How does a small binder grip a mostly helical surface where exposed aromatic rings sit beside long, charged side chains? The rings offer hydrophobic area to bury, while the charges need either water or a suitable partner. That is the problem posed by this target, a transcriptional regulatory protein of a two-component system from Bacteroidota.

Target sequence: MQRKATDTVADSKQFEFKIGRFDLNSKLRFLKLDGGEPSKLSPKENELLRLLALHENDLMPRELALTKIWRDDNYFTSRSMDVYIAKLRKYLKPDPNVEILNIHGEGFRLVINNK

The binder is a nanobody of 122 residues, numbered sequentially rather than by an antibody scheme.

Starting design: DVQLVESGGGSVQAGGSLRLSCAASGRPLSRLMMAWFRQAPGKEREFVVAIDGSDGTASYADSVKGRFTISVDNAKDTVYLQMNSLKPEDTAVYYCAAQILDDDDDPTDKYWGLGTQVTVSS

Predicted starting complex, target first:
Amino acid sequence: MQRKATDTVADSKQFEFKIGRFDLNSKLRFLKLDGGEPSKLSPKENELLRLLALHENDLMPRELALTKIWRDDNYFTSRSMDVYIAKLRKYLKPDPNVEILNIHGEGFRLVINNK
Amino acid sequence: DVQLVESGGGSVQAGGSLRLSCAASGRPLSRLMMAWFRQAPGKEREFVVAIDGSDGTASYADSVKGRFTISVDNAKDTVYLQMNSLKPEDTAVYYCAAQILDDDDDPTDKYWGLGTQVTVSS
């Protein structure tokens, strides 16, 4: 079941997140593993990971992300988002307890096992 | 503006291979999100694959995973689509598409090539 673009979670003022072994500072676009050297995220990578983290263990609707981040919900931007999801999966791979699940046709879910 | 020119289309028997090229001009490939779409007669345009020109990260449609491989040559500003194990169902006009990856400006502008025909006979 898809959520509408008016989901109020996306209006949150939270900008720092613990994602398993990762720390995200979404104001600075820094992602750290185990307190180590930060990696700089691109703007869309950062916004997408922040939105996933705001919906932790819950559905992040595809339409919400496209409207909020891409500001345009169309077929091409939807497929561009899939590439960014692949990039985030690669960045998060060092912690096997962190996964981004594809909820077919609906969106994605950031899952953190063994918090 | 970005201009896109596809090439490499043609006819092949089922099981065969073709390599499509998409040459981009107007902006470096490293500043583009590139994609291939296809459209068979009487059908809606279908997504095939997208790739971030800056780092080569790609996402494929399920129908082509394991058979198609996308790659970038930033020196030539060209994207390649290697199509192996072709099936009659792959017959379509293949279109190259691009969207700009600007950091502070995220325009919704999309650019399309004119397409190249791929025909797979049984």

Every structure and binding outcome here is a computer prediction, not a measurement. Each variant is made from the best design so far and compared with it. Mutations are always in the binder.

## D55E

D55 in CDR2 forms a salt bridge with the target's K87. What happens to binding with D55E?

Predicted binding decreases. E55 keeps that bridge, adds one to K90 and hydrogen-bonds to the target's Y91, while lying near the like-charged E45. These contacts do not clearly explain the loss, though the shorter aspartate may meet K87 in a better geometry.

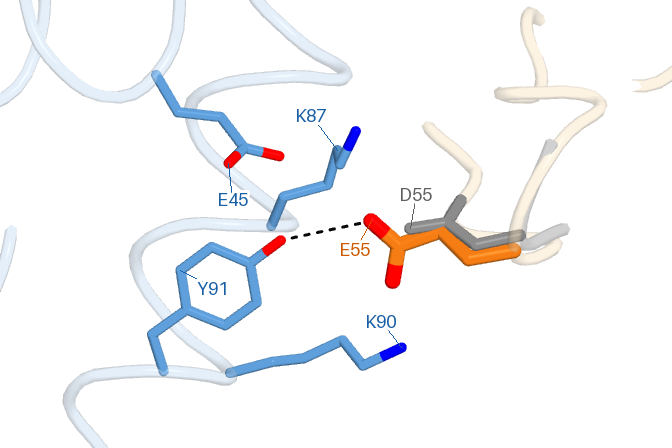
D55E is shown with the target's E45, K87, K90 and Y91, with the old side chain gray, the new one orange and target residues blue. These views use one predicted model apiece and draw its polar contacts as dashes; the text follows the consensus of the predictions, so the two can differ.

## L101F

L101 in CDR3 only grazes the target's Y84. Which direction does binding move with L101F?

Downward, in the prediction. The variant cannot be placed reliably on the target, so its contacts are unknown. A bulky ring may fit poorly beside Y84.

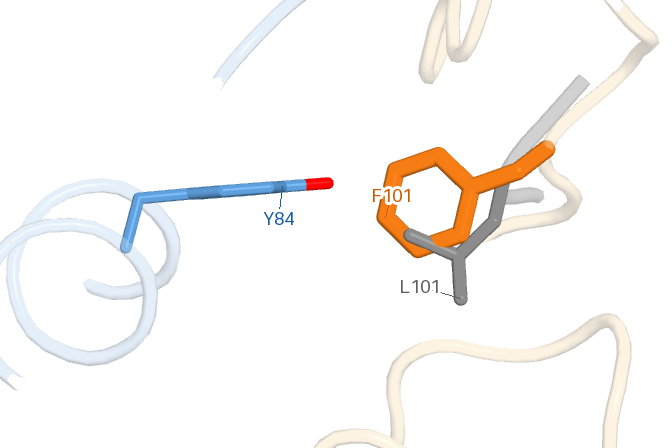
L101F is shown beside the target's Y84.

## S59H

S59 in CDR2 rests against the target's D82 and V83. How would S59H change the interaction?

It is expected to weaken it greatly. No dependable binding arrangement emerges. Serine probably suits a spot so close to the helix that an imidazole ring has no room.

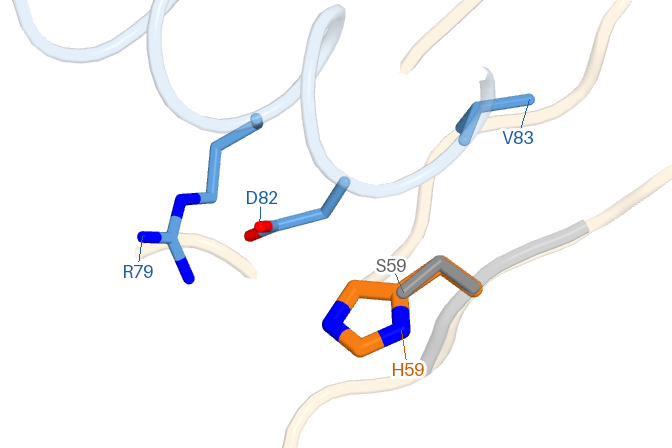
S59H is shown with the target's R79, D82 and V83.

## L101N

Is L101N, which replaces the CDR3 leucine brushing the target's Y84, bad news for binding?

No, the prediction is good news. N101 hydrogen-bonds to Y84, and the binder's T57 gains packing against the target's K90. A small amide seems to suit the tyrosine's polar hydroxyl better than a hydrophobic side chain does. L101N is carried forward.

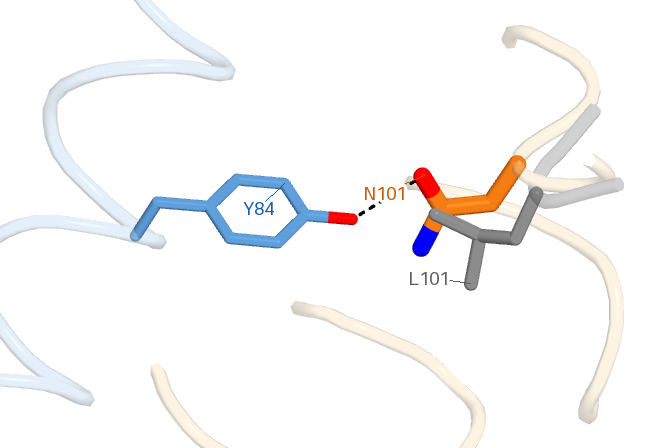
L101N is shown beside the target's Y84.

## D52E and T57L

In CDR2, D52 lies against the target's K87 and forms a salt bridge with it. T57 contacts the target's V83, A86, K87 and K90, hydrogen-bonding to K90. Does the variant with D52E and T57L hold on more tightly?

Seemingly not; its predicted grip loosens sharply, and its position on the target is uncertain. Two larger side chains may crowd K87, but neither mutation can be blamed alone.

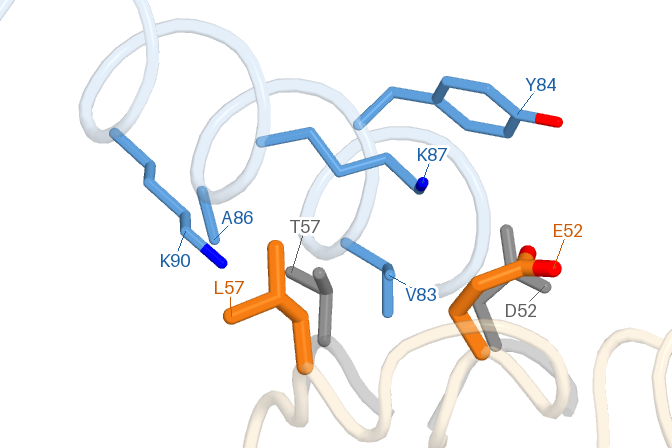
D52E and T57L are shown with the target's V83, Y84, A86, K87 and K90.

## T57I and P107D

T57 sits against the target's V83, A86, K87 and K90, with a hydrogen bond to K90, while P107 in CDR3 skims the target's W70. Does a variant with T57I and P107D outperform the best design so far?

Yes, it is predicted to outperform. I57 gives up the hydrogen bond and rests on A86 and K87, D107 has no lasting contact, and the binder's M33 now reaches the target's F76. Isoleucine keeps threonine's branched shape and may suit the alanine and the lysine's hydrocarbon stem, but the credit cannot be divided. Both mutations are kept.

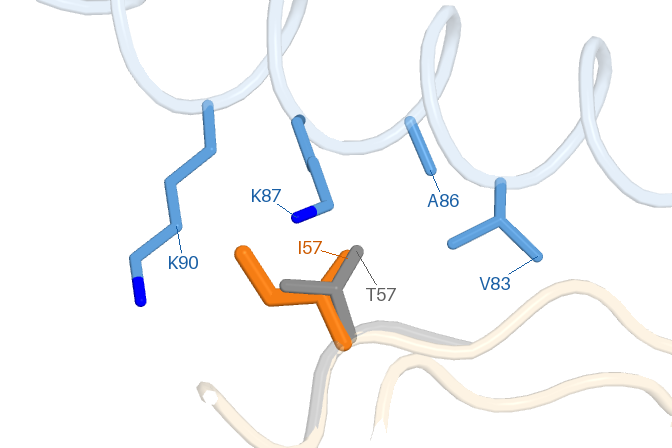
T57I is shown with the target's V83, A86, K87 and K90.

## K110I

K110 in CDR3 leans on the target's F76, and its starting salt bridge to the target's D72 is absent at this stage. What happens to binding with K110I?

Predicted binding increases greatly. I110 touches both Y75 and F76 on the target. The likely reason is that a branched hydrocarbon covers these rings without bringing an unpaired charge next to them. K110I joins the best design so far.

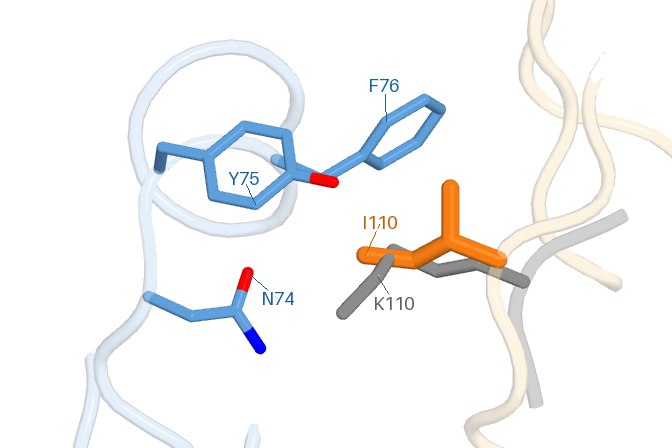
K110I is shown with the target's N74, Y75 and F76.

## M33F and A50E

M33 in CDR1 nestles among the target's F76, S80, V83 and Y84, and A50 in CDR2 lightly touches its R79 and V83. Which direction does binding move with M33F and A50E?

Steeply downward, by the prediction, and the complex has no reliable pose. A rigid ring may not fit where methionine bends, or the glutamate may be crowded into the interface. This variant cannot separate the two.

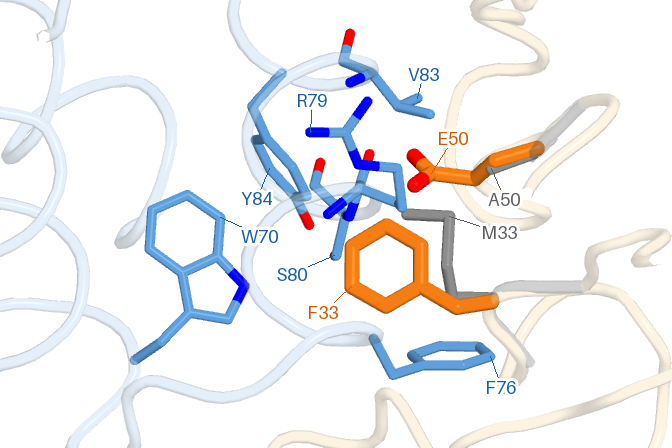
M33F and A50E are laid onto the earlier design's pose, with the target's W70, F76, R79, S80, V83 and Y84.

## D106G and I110S

In CDR3, D106 has no consistent contact with the target, while I110 covers its Y75 and F76. How would D106G with I110S change the interaction?

It is predicted to weaken it. G106 makes no lasting contact, and S110 only brushes F76. The binder's F47 gains a backbone hydrogen bond to Y75, but its W112 loses Y75 and its D103 loses the target's P43. Uncovering the rings is a plausible cause, although glycine may also loosen the loop.

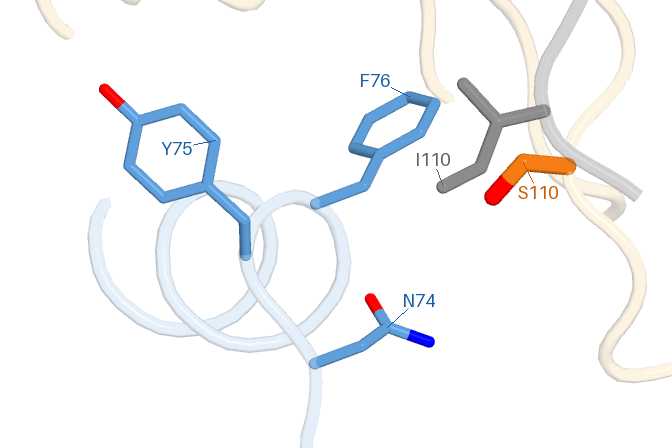
I110S is shown with the target's N74, Y75 and F76.

## R31S

R31 in CDR1 has no regular partner on the target. Is R31S bad news for binding?

No, the prediction is neither good nor bad. S31 also stays clear of the target, which probably explains why losing the charge matters so little. R31 is retained.

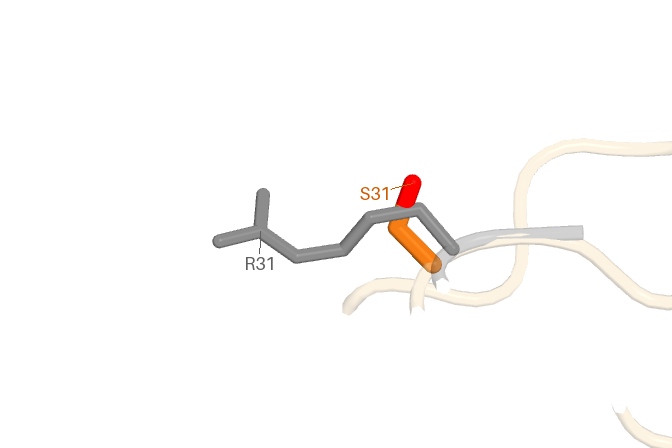
R31S is shown with no target residue close enough to draw.

## D109E

D109 in CDR3 makes no stable contact with the target. Does the D109E variant hold on more tightly?

Seemingly not; its predicted grip stays similar. E109 keeps the charge and likewise finds no partner, so the extra length probably ends up in solvent. D109 stays.

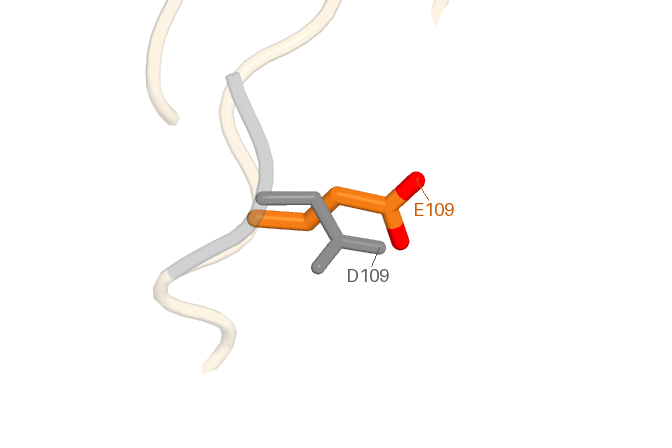
D109E is shown with no target residue near enough to draw.

## Q99V

Q99 in CDR3 lies against the target's F76. Does the Q99V variant outperform the best design so far?

No, it is predicted to underperform badly. V99 still touches F76, but the binder shifts and its W112 loses the target's Y75. Glutamine's longer, unbranched side chain may help seat the loop, so a more hydrophobic residue is not automatically better beside a ring.

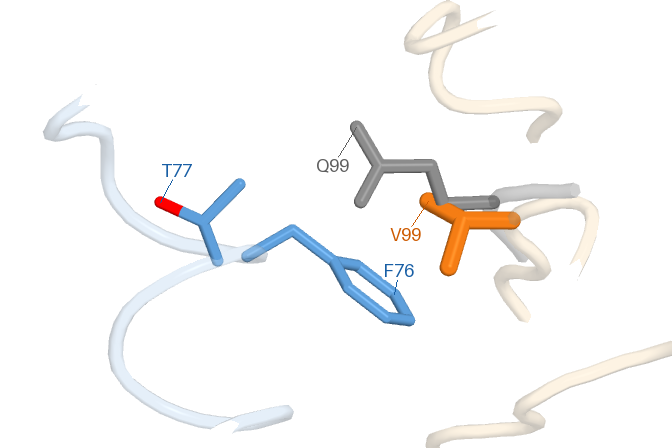
Q99V is shown with the target's F76 and T77.

## D55N

D55 in CDR2 bridges to the target's K87 and now also lies near its like-charged E45. What happens to binding with D55N?

Predicted binding decreases sharply. N55 makes only glancing contact with the target's K87 and Y91. Since asparagine is nearly the same size as aspartate, the lost charge is the likely cause, and the salt bridge appears to outweigh any repulsion from E45.

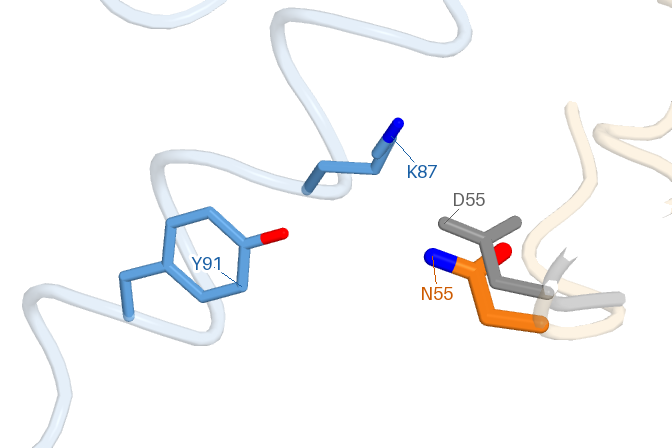
D55N is shown with the target's K87 and Y91.

## I57V and Q99V

I57 in CDR2 rests on the target's A86 and K87, and Q99 in CDR3 on its F76. Which direction does binding move with I57V and Q99V?

Far downward, according to the prediction. Both valines keep those partners, so the contacts do not explain it. Q99V alone already brings a large predicted loss, which leaves the effect of I57V unresolved.

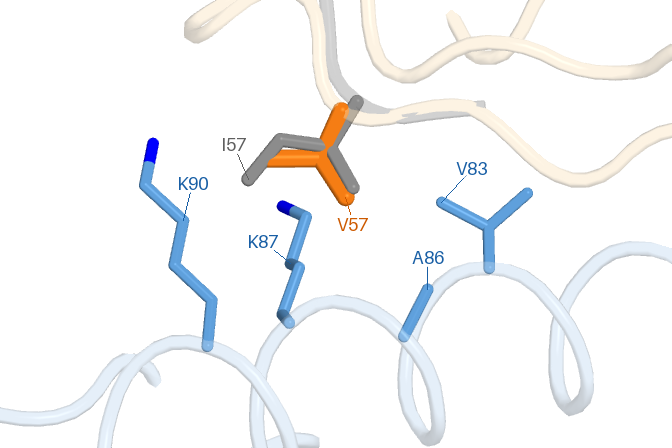
I57V is shown with the target's V83, A86, K87 and K90.

## I51V and N101F

I51 in CDR2 just reaches the target's V83, and N101 in CDR3 hydrogen-bonds to its Y84. How would I51V with N101F change the interaction?

It is expected to weaken it considerably. V51 still grazes V83, while F101 loses the hydrogen bond and only skims the target's K44 and Y84. The binder's D52 also loses its packing against the target's K87. Given the earlier L101F result, phenylalanine is the likelier cause, though I51V may contribute.

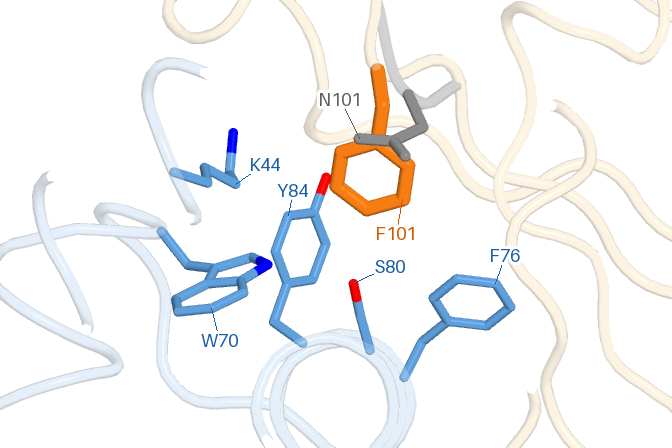
N101F is shown with the target's K44, W70, F76, S80 and Y84.

## D106F

D106 in CDR3 has no persistent contact with the target. Is D106F bad news for binding?

No, predicted binding is about the same. F106 finds no steady partner either, suggesting that a ring adds little without a surface to cover. D106 is retained.

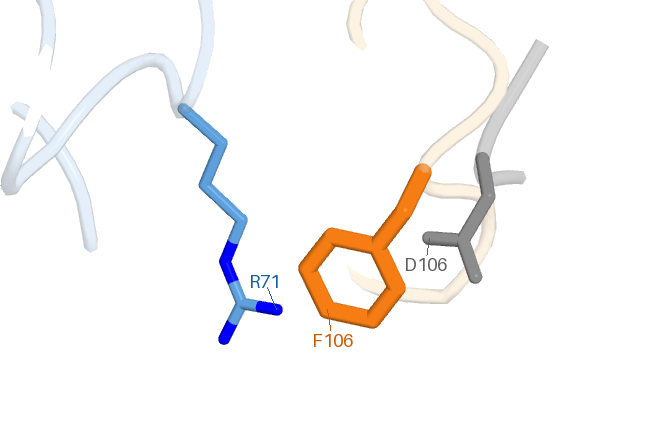
D106F is shown with the target's R71.

## D52I and D106E

D52 in CDR2 presses against the target's K87 and pairs with its charge, while D106 in CDR3 has no regular partner. Does the variant with D52I and D106E hold on more tightly?

Seemingly not; its predicted grip loosens greatly, and no trustworthy pose is found. Isoleucine cannot form the salt bridge, and position 106 tolerates even phenylalanine, so D52I is the more probable cause, though it is not isolated here.

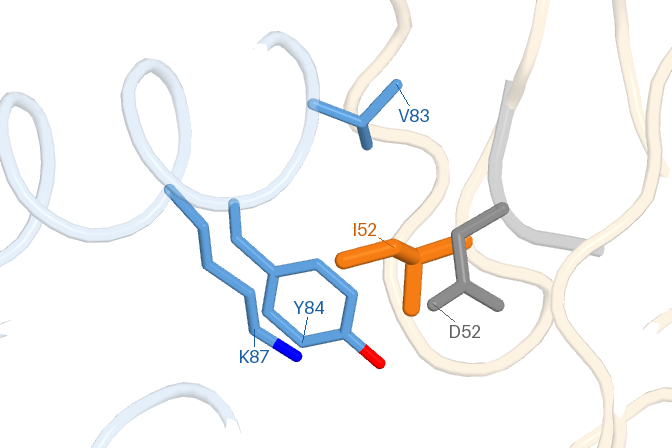
D52I is shown with the target's V83, Y84 and K87.

## M33W

M33 in CDR1 fits among the target's F76, S80, V83 and Y84. Does the M33W variant outperform the best design so far?

No, it falls far short in the prediction, with no settled placement on the target. An indole is probably too large and stiff for a space that methionine can adapt to. The earlier variant containing M33F is consistent with this.

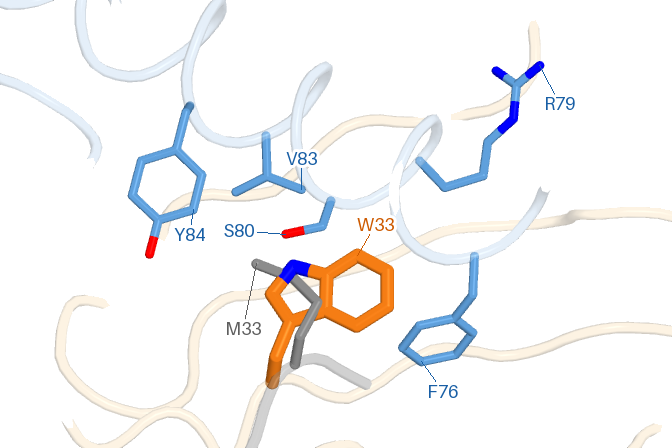
M33W is shown with the target's F76, R79, S80, V83 and Y84.

## D52F

D52 in CDR2 lies alongside the target's K87 and forms a salt bridge with it. What happens to binding with D52F?

Predicted binding decreases greatly. F52 contacts the target's V83, Y84 and K87, but the salt bridge is gone. The binder's F37 gains the target's R79 and its Q99 hydrogen-bonds to W70 and S80, while its M33 loses Y84, I57 loses A86 and D55 moves away from E45. The new contacts apparently cannot replace a well-placed charge pair.

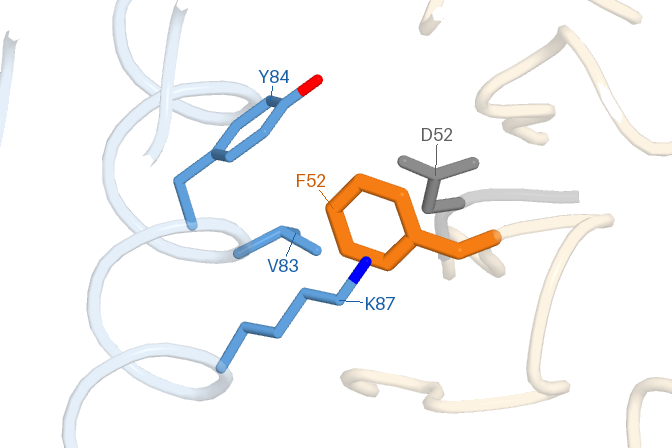
D52F is shown with the target's V83, Y84 and K87.

## What the target wants

The best design overall carries T57I, L101N, P107D and K110I. It is predicted to bind far better than the starting design, with a confidently modelled interface.

Final design: DVQLVESGGGSVQAGGSLRLSCAASGRPLSRLMMAWFRQAPGKEREFVVAIDGSDGIASYADSVKGRFTISVDNAKDTVYLQMNSLKPEDTAVYYCAAQINDDDDDDTDIYWGLGTQVTVSS

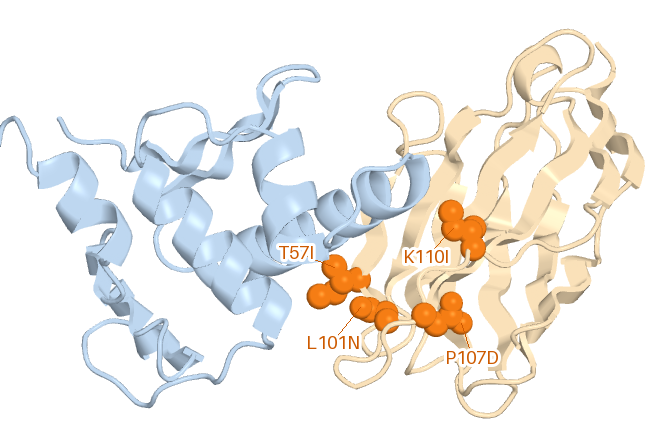
The whole final complex is shown with the target pale blue, the binder pale orange and the side chains that differ from the start as orange spheres.

The predictions favor hydrophobic cover for the target's Y75 and F76. The binder's F37 and I110 touch both rings, W112 meets Y75, and M33, A35, A97 and Q99 gather around F76. Position 110 does best with isoleucine, yet position 99 prefers glutamine to valine.

At the target's K87, they favor short acidic side chains at binder positions 52 and 55. Every variant that lengthens either aspartate or removes its charge has weaker predicted binding. I57 rests on the target's A86 and K87, though its benefit is seen only together with P107D.

Along the helix between these patches, the predictions favor a flexible methionine at binder position 33, a small serine at 59 and an asparagine at 101 to hydrogen-bond with the target's Y84. Aromatic rings are best avoided at all three. The single mutations tried at binder positions 31, 106 and 109, which have no steady target partner, leave predicted binding about the same.